The target is a bacterial BspA family leucine-rich repeat surface protein, possibly a single domain of it.

Target sequence: MFDGARSFNQPLNSWNVSQVTNMSHMFAEAKSFNQPLDSWDTSNVTNMAGMFMEAKSFNQSLDSWNLTIREWKICFGD

Starting nanobody (VHH), numbered sequentially along the chain: QVQLQESGGGSVQAGGSLRLSCVASGSISSLNGMDWYRQAPGKQRELVAGINSNGVTRYGDFVKGRFTISRDNAKNTVYLQMDSLKPEDTAVYYCAAWELRRGSSIEDYWGHGTQVTVSS

Predicted structure:
């Protein structure tokens, strides 16, 4: 959704994502994005590959998502 | 290849502090993150802390604010500051590094481990 949106940095925490299953590359190359996402219900997401690829400003905690070690790695490194 | 060398382990009294260091060398430009794990006798290896290339950190639940991971990119080094140490923190602590390969394949590299012993 925000792939390649280099200047985008708007709050998204109020979005209802509880039905989303695929977040692959959602913020890929969103180089200015650094907003909290800790209110998102990611429990139905099955694909987070590359979600934050090259999202160089993003440093918010994802602890509320209860990611496995693998999920945490693939969302940042692809 | 990636080589990881830990240092800073040792023995301390409960309530004490230690600072572990891990220096990465070799083909390190593709690394996506570095972690600390630990393994006590008779227990499974568990995540202590991780830091990725963005600087996002995570901690194992048992840490409860007592440990801090940090990174010095100029030295290709990650640190684990361990404060308020308890006897149950006694373990071998391993530095690990990882990179994401094609097809979401993860390659992990491991250090040799450094012993931390906390006596009561």
């Amino acid at each position: 959704m925000f792939d390649g949106a280099r200047s985008f940095n708007q709050p998204l925490n109020s979005w209802n994502v509880s039905q989303v299953t695929n977040m692959s590359h959602m913020f890929a190359e969103a180089k200015s994005f650094n907003q909290p996402l800790d209110s998102w219900d990611t429990s139905n997401v099955t694909n987070m590959a590359g979600m934050f690829m090259e999202a160089k400003s993003f440093n918010q905690s994802l602890d509320s998502w209860n990611l496995t070690i693998r999920e945490w790695k693939i969302c940042f490194g692809d | 290849q990636v080589q990881l060398q830990e240092s800073g382990g040792g023995s301390v009294q409960a309530g004490g502090s230690l600072r572990l260091s891990c220096v990465a060398s070799g083909s390190i430009s593709s690394l996506n993150g570095m972690d600390w794990y630990r393994q006590a006798p008779g227990k499974q290896r568990e995540l202590v802390a991780g830091i990725n290339s963005n600087g996002v950190t995570r901690y194992g639940d048992f840490v409860k604010g007592r440990f801090t991971i940090s990174r010095d990119n100029a030295k290709n080094t990650v640190y684990l500051q361990m404060d308020s140490l308890k006897p149950e923190d006694t373990a071998v602590y391993y530095c690990a590094a990882w990179e994401l390969r094609r097809g979401s394949s993860i390659e992990d590299y491991w250090g040799h481990g450094t012993q931390v012993t906390v006596s009561s």

All structures and effects on binding described here are computed predictions, not laboratory measurements.

## Step 1: Positions 98 and 106

Two substitutions in the binder's CDR3, tryptophan 98 to aspartate and isoleucine 106 to glutamine, are together predicted to destabilize the complex greatly. In the starting design, Trp98 lies against target Trp72 and Lys73, while Ile106 covers target Arg70, Lys73 and Ile74. The variant cannot be placed reliably. Polar groups probably make poor cover for this helical surface, though neither substitution can be blamed alone. The starting design remains the baseline.

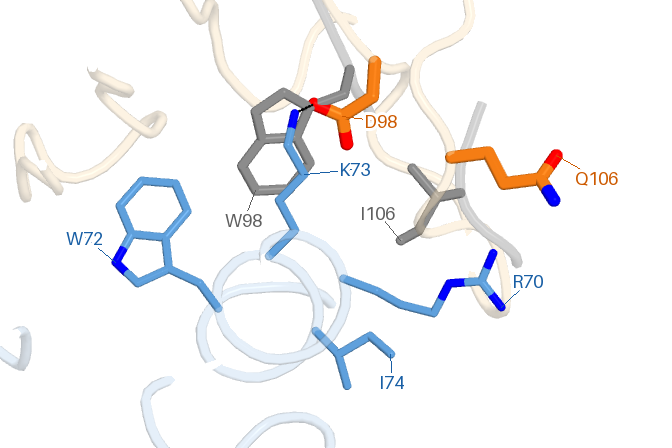
Tryptophan 98 to aspartate and isoleucine 106 to glutamine, with old side chains in gray, new ones in orange, and target Arg70, Trp72, Lys73 and Ile74 in blue. Throughout, dashed lines are the polar contacts of just the one model drawn; some don't hold up in repeat predictions, and the text doesn't count them.

## Step 2: Position 58

Arginine 58 to asparagine, in CDR2, is disfavored by the calculation. The arginine hydrogen-bonds to the backbone of target Leu67 and rests against target Trp72, whereas the variant has no dependable binding orientation. Asparagine can also donate hydrogen bonds, but is probably too short to do both jobs.

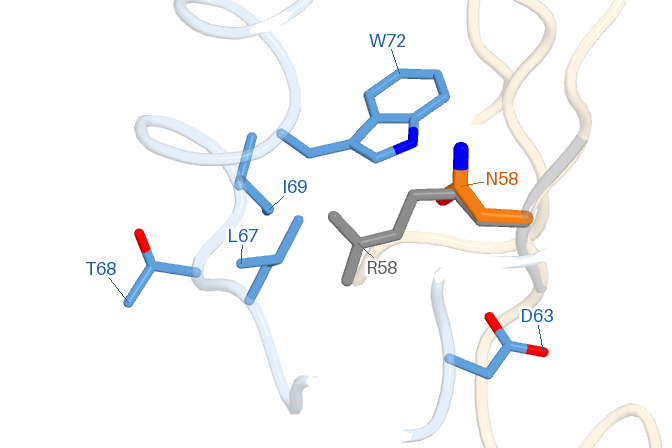
Arginine 58 to asparagine, overlaid on the baseline pose near target Leu67, Thr68, Ile69 and Trp72.

## Step 3: Position 54

Changing asparagine 54 to glutamate in CDR2 is expected to reduce affinity. Binder Asn54 hydrogen-bonds to the backbone of target Ala55 and Phe58 and touches target Phe76. With glutamate, no trustworthy complex emerges. A longer, negatively charged side chain that cannot donate hydrogen bonds plausibly suits this loop backbone poorly.

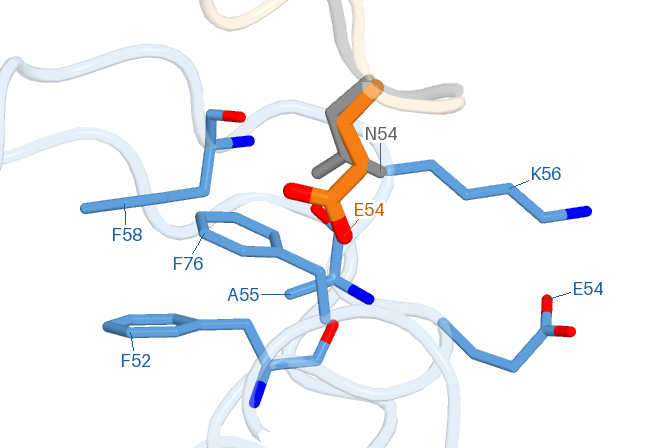
Asparagine 54 to glutamate, overlaid on the baseline pose near target Ala55, Lys56, Phe58 and Phe76.

## Step 4: Position 100

Leucine 100 to valine, in CDR3, is predicted to stabilize the complex. Leucine contacts target Ile74, Gly77 and Asp78, and valine keeps Gly77 and Asp78. Elsewhere, binder Asn54 gains target Lys56 and binder Val56 gains target Trp72, while binder Asn52 and Trp98 lose touch with that tryptophan. The smaller side chain may let the binder settle differently, but the contacts offer no clear explanation. Val100 enters the baseline.

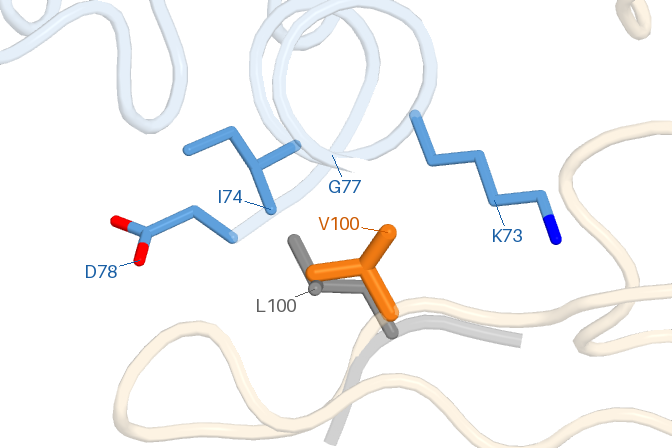
Leucine 100 to valine beside target Lys73, Ile74, Gly77 and Asp78.

## Step 5: Position 100

The calculation disfavors valine 100 to isoleucine. Isoleucine reaches target Lys73 and Ile74, keeps Gly77 and gives up Asp78. The contacts gained and lost elsewhere in step 4 revert. Isoleucine branches like valine but is as large as leucine, which suggests that size matters more than branching here. Val100 stays.

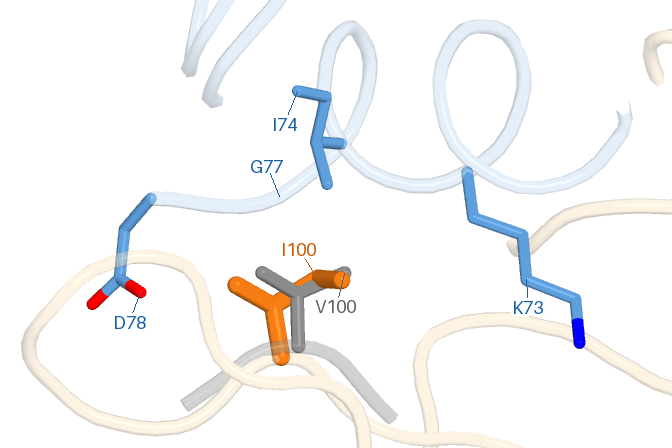
Valine 100 to isoleucine beside target Lys73, Ile74, Gly77 and Asp78.

## Step 6: Position 54

Asparagine 54 to alanine is expected to reduce affinity sharply. In the current baseline, the asparagine hydrogen-bonds to the backbone of target Ala55 and leans on target Lys56. Alanine only grazes target Phe58 and Asn59, although binder Asn52 regains target Trp72. Taken with the glutamate result, this points to a need for a side chain that can donate a hydrogen bond to the loop.

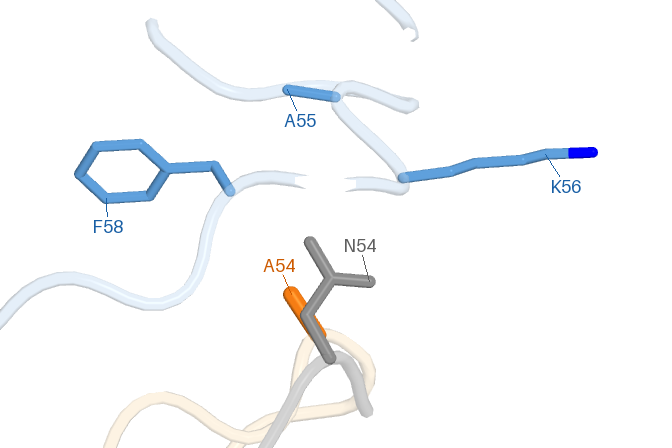
Asparagine 54 to alanine beside target Ala55, Lys56 and Phe58.

## Step 7: Position 106

Isoleucine 106 to glutamate, in CDR3, is strongly disfavored by the calculation. The isoleucine sits against target Arg70, Lys73 and Ile74, and the variant finds no convincing placement. The nearby positive charges might seem to invite an acid, but arginine and lysine also have long hydrocarbon stems. Nonpolar contact with those stems and Ile74 is probably what this position supplies.

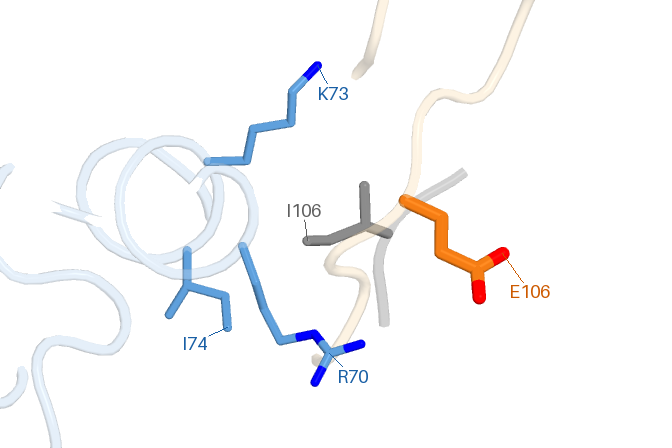
Isoleucine 106 to glutamate beside target Arg70, Lys73 and Ile74.

## Step 8: Positions 52 and 100

Combining asparagine 52 to glutamine in CDR2 with valine 100 to arginine in CDR3 is predicted to destabilize the complex severely. In the baseline, binder Asn52 touches target Phe76, and binder Val100 meets target Gly77 and Asp78. The variant's position on the target is uncertain. Both side chains grow longer, so crowding is plausible, but their effects cannot be separated.

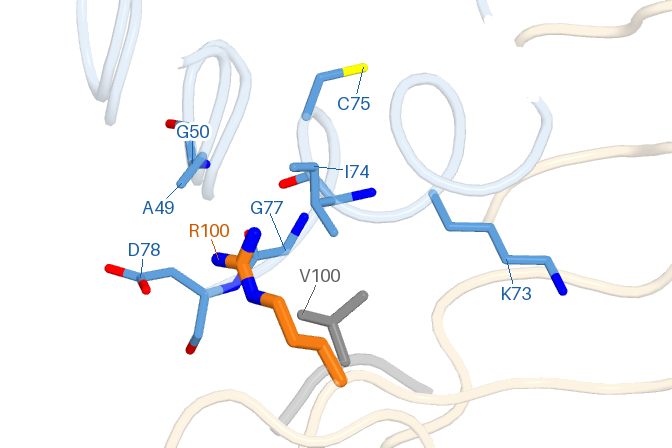
Valine 100 to arginine, overlaid on the baseline pose near target Lys73, Ile74, Gly77 and Asp78.

## Step 9: Position 101

With arginine 101 to proline in CDR3, affinity is expected to fall steeply. The arginine only brushes target Asp78, so its contacts do not explain why the variant lacks a reliable pose. Proline restricts the backbone and removes an amide hydrogen, which may distort the loop carrying binder Trp98, Val100 and Ile106.

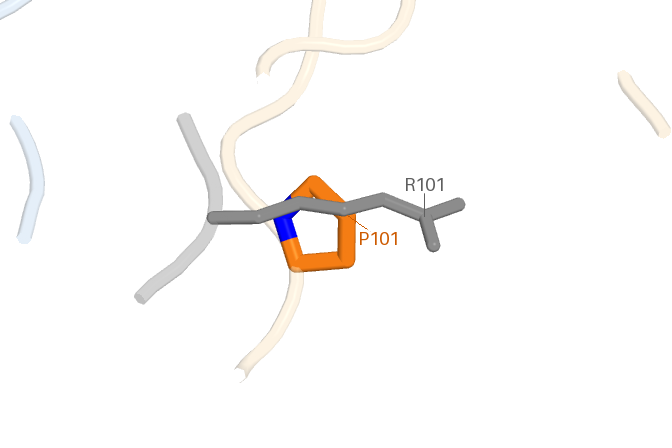
Arginine 101 to proline, overlaid on the baseline pose, with no target residue near enough to draw.

## Step 10: Position 98

The calculation heavily disfavors tryptophan 98 to tyrosine. The baseline tryptophan lies against target Lys73 and Phe76. Tyrosine instead meets target Ile69 and Trp72, with the binder in a different orientation. An aromatic ring alone appears insufficient, and the broader indole may be needed to hold the original arrangement.

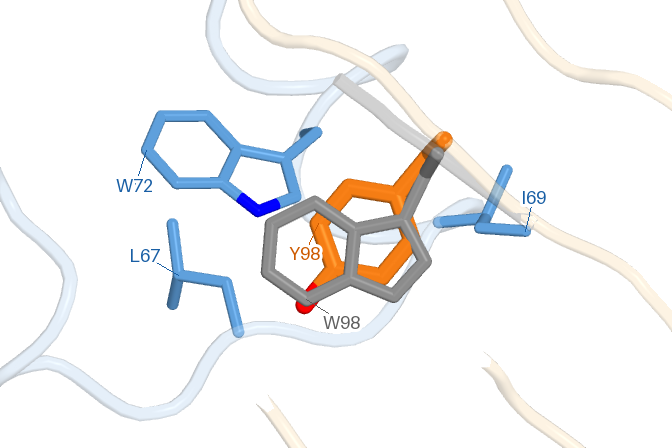
Tryptophan 98 to tyrosine near target Leu67, Ile69 and Trp72, with the baseline binder overlaid on the new pose.

## Step 11: Position 98

Tryptophan 98 to phenylalanine is predicted to destabilize the complex. The binder again shifts, and the ring trades target Lys73 and Phe76 for Ile69 and Trp72. The penalty is smaller than with tyrosine, perhaps because there is no hydroxyl to accommodate, but neither single ring replaces the indole. Trp98 is retained.

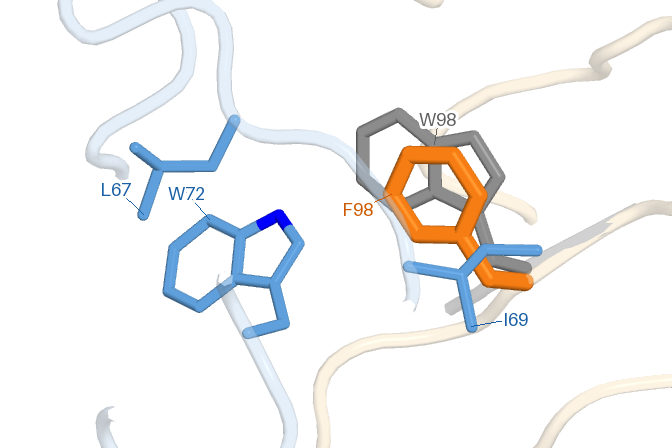
Tryptophan 98 to phenylalanine near target Leu67, Ile69 and Trp72, with the baseline binder overlaid on the new pose.

## Step 12: Position 108

Changing aspartate 108 to serine in CDR3 is expected to reduce affinity. The aspartate forms a salt bridge with target Lys73, while serine makes only glancing contact with target Ile69 in an altered pose. A neutral hydroxyl cannot replace the charge pairing, which likely helps position CDR3 on the helix.

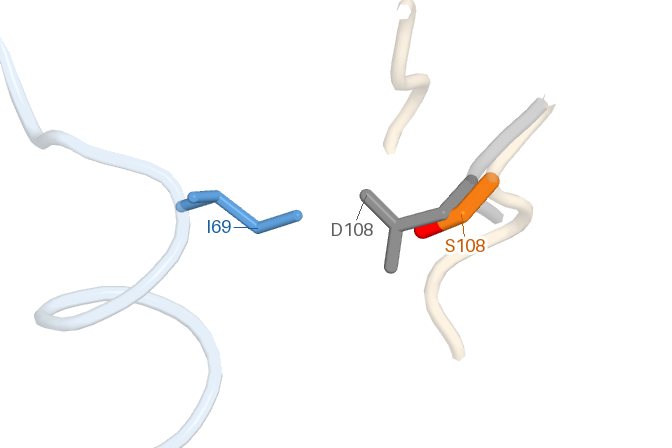
Aspartate 108 to serine near target Ile69, with the baseline binder overlaid on the new pose.

## Step 13: Positions 52 and 54

Asparagine 52 to threonine and asparagine 54 to serine, both in CDR2, are together strongly favored by the calculation. Binder Thr52 keeps target Phe76 and adds Trp72. Binder Ser54 stays against target Lys56, and its hydrogen bond goes to the backbone of target Phe58 instead of Ala55. Binder Arg58 also gains target Ile69, and binder Trp98 recovers target Trp72.

Threonine offers a methyl group to the aromatic rings, and serine preserves hydrogen bonding with less bulk. These compact residues may allow a closer fit, though neither can be credited alone. Both join Val100 in the baseline.

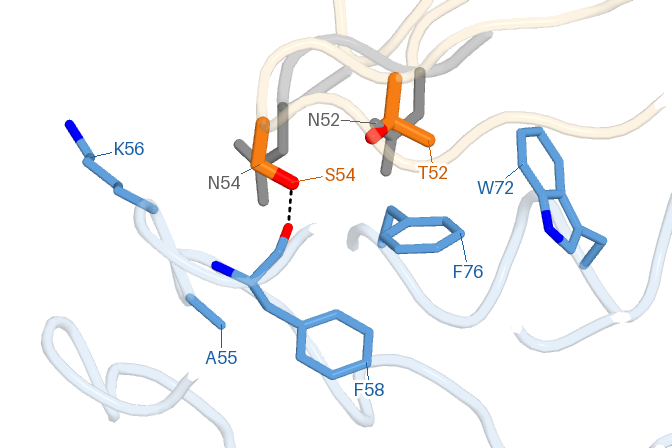
Asparagine 52 to threonine and asparagine 54 to serine beside target Ala55, Lys56, Phe58, Trp72 and Phe76.

## Step 14: Position 50

Glycine 50 to lysine, in CDR2, is predicted to destabilize the complex greatly. Glycine scarcely reaches target Trp72. Lysine hydrogen-bonds to target Asn66, but with the binder docked differently. Having no side chain here may leave room for the target's tryptophan, so a position with little contact is not necessarily free to change.

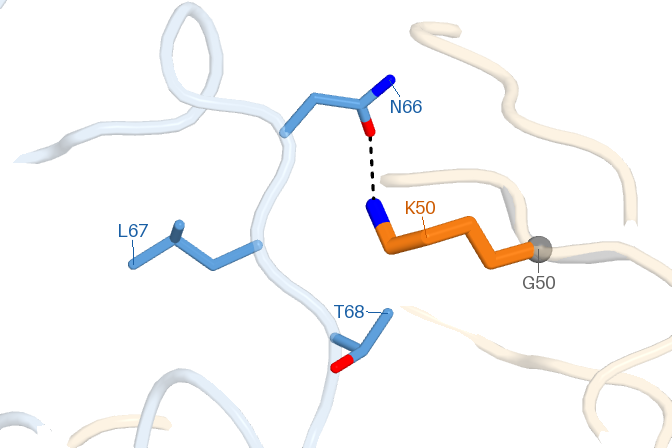
Glycine 50 to lysine near target Asn66, Leu67 and Thr68, with the baseline binder overlaid on the new pose.

## Step 15: Position 58

Arginine 58 to asparagine, repeated on the current baseline, is expected to reduce affinity substantially. The arginine now hydrogen-bonds to the backbone of target Leu67 and Thr68 and lies along target Ile69 and Trp72. Asparagine again leaves the pose unresolved. The penalty exceeds that in step 2, consistent with the arginine's wider role in this baseline.

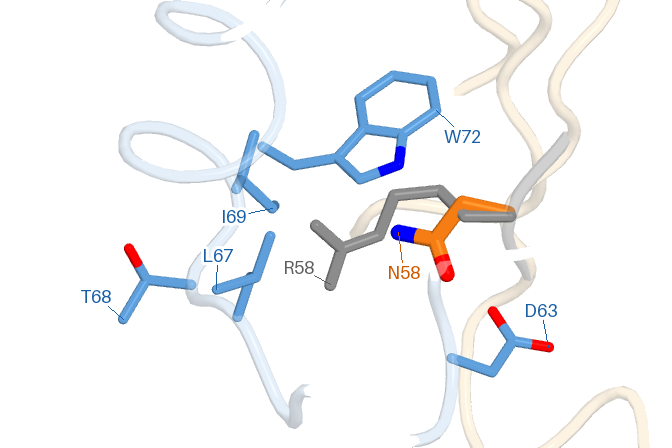
Arginine 58 to asparagine, overlaid on the baseline pose near target Leu67, Thr68, Ile69 and Trp72.

## Step 16: Positions 52 and 56

The CDR2 pair of threonine 52 to methionine and valine 56 to phenylalanine is strongly disfavored by the calculation. Methionine keeps target Phe76 but loses Trp72. Phenylalanine meets the same target residues as valine: Phe58, Asn59, Trp72 and Phe76.

Farther away, binder Asn32 loses its hydrogen bond to the backbone of target Phe76, binder Asp35 its salt bridge with target Lys73, and binder Leu47 its contact with target Ile69. Added bulk at either or both positions may lever the surfaces apart. Neither substitution is kept.

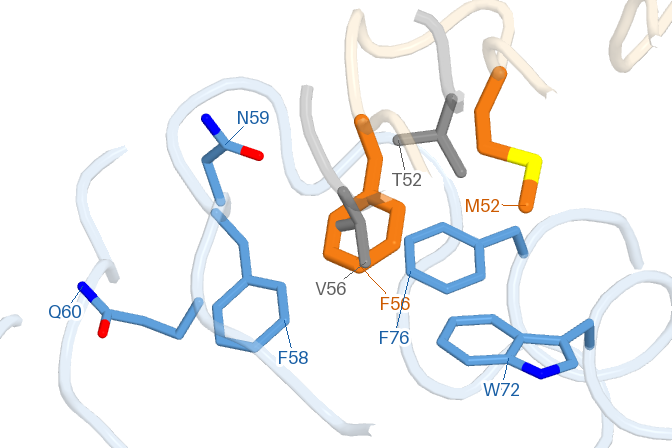
Threonine 52 to methionine and valine 56 to phenylalanine beside target Phe58, Asn59, Gln60, Trp72 and Phe76.

## The resulting design

The best design is the baseline from step 13, carrying asparagine 52 to threonine, asparagine 54 to serine and leucine 100 to valine. The calculation favors it strongly over the start, with moderate confidence in the predicted interface.

Final sequence: QVQLQESGGGSVQAGGSLRLSCVASGSISSLNGMDWYRQAPGKQRELVAGITSSGVTRYGDFVKGRFTISRDNAKNTVYLQMDSLKPEDTAVYYCAAWEVRRGSSIEDYWGHGTQVTVSS

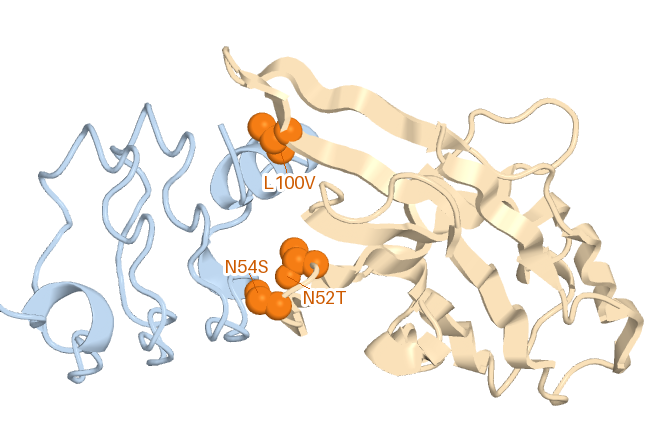
The whole final complex, with the target in pale blue, the binder in pale orange, and the substituted Thr52, Ser54 and Val100 side chains as orange spheres.

## What this target wants from a binder

The predictions favor a binder that covers the target's helical stretch from Ile69 to Phe76 with well-fitted nonpolar groups. On the binder, that means tryptophan at 98 against target Trp72, Lys73 and Phe76, and isoleucine at 106 against target Arg70, Lys73 and Ile74. Binder Asp35 and Asp108 pair with the charge of target Lys73. Framework Leu47 and the hydrogen bonds from binder Asn32 and Ser104 complete this face, though these positions and Asp35 are untested.

In CDR2, the predictions favor compact residues: glycine at 50, threonine at 52, valine at 56, and a small hydrogen-bond donor such as serine at 54. Position 58 is the exception, where arginine's length reaches the backbone of target Leu67 and Thr68. In CDR3, valine is preferred to larger side chains at 100.

The calculations argue against acids at binder positions 54 and 106, alanine at 54, smaller rings at 98, proline at 101, shortening Arg58 and removing the charge at 108. They also disfavor lysine at 50 and added bulk around 52 and 56, although the evidence for those last two comes only from paired substitutions.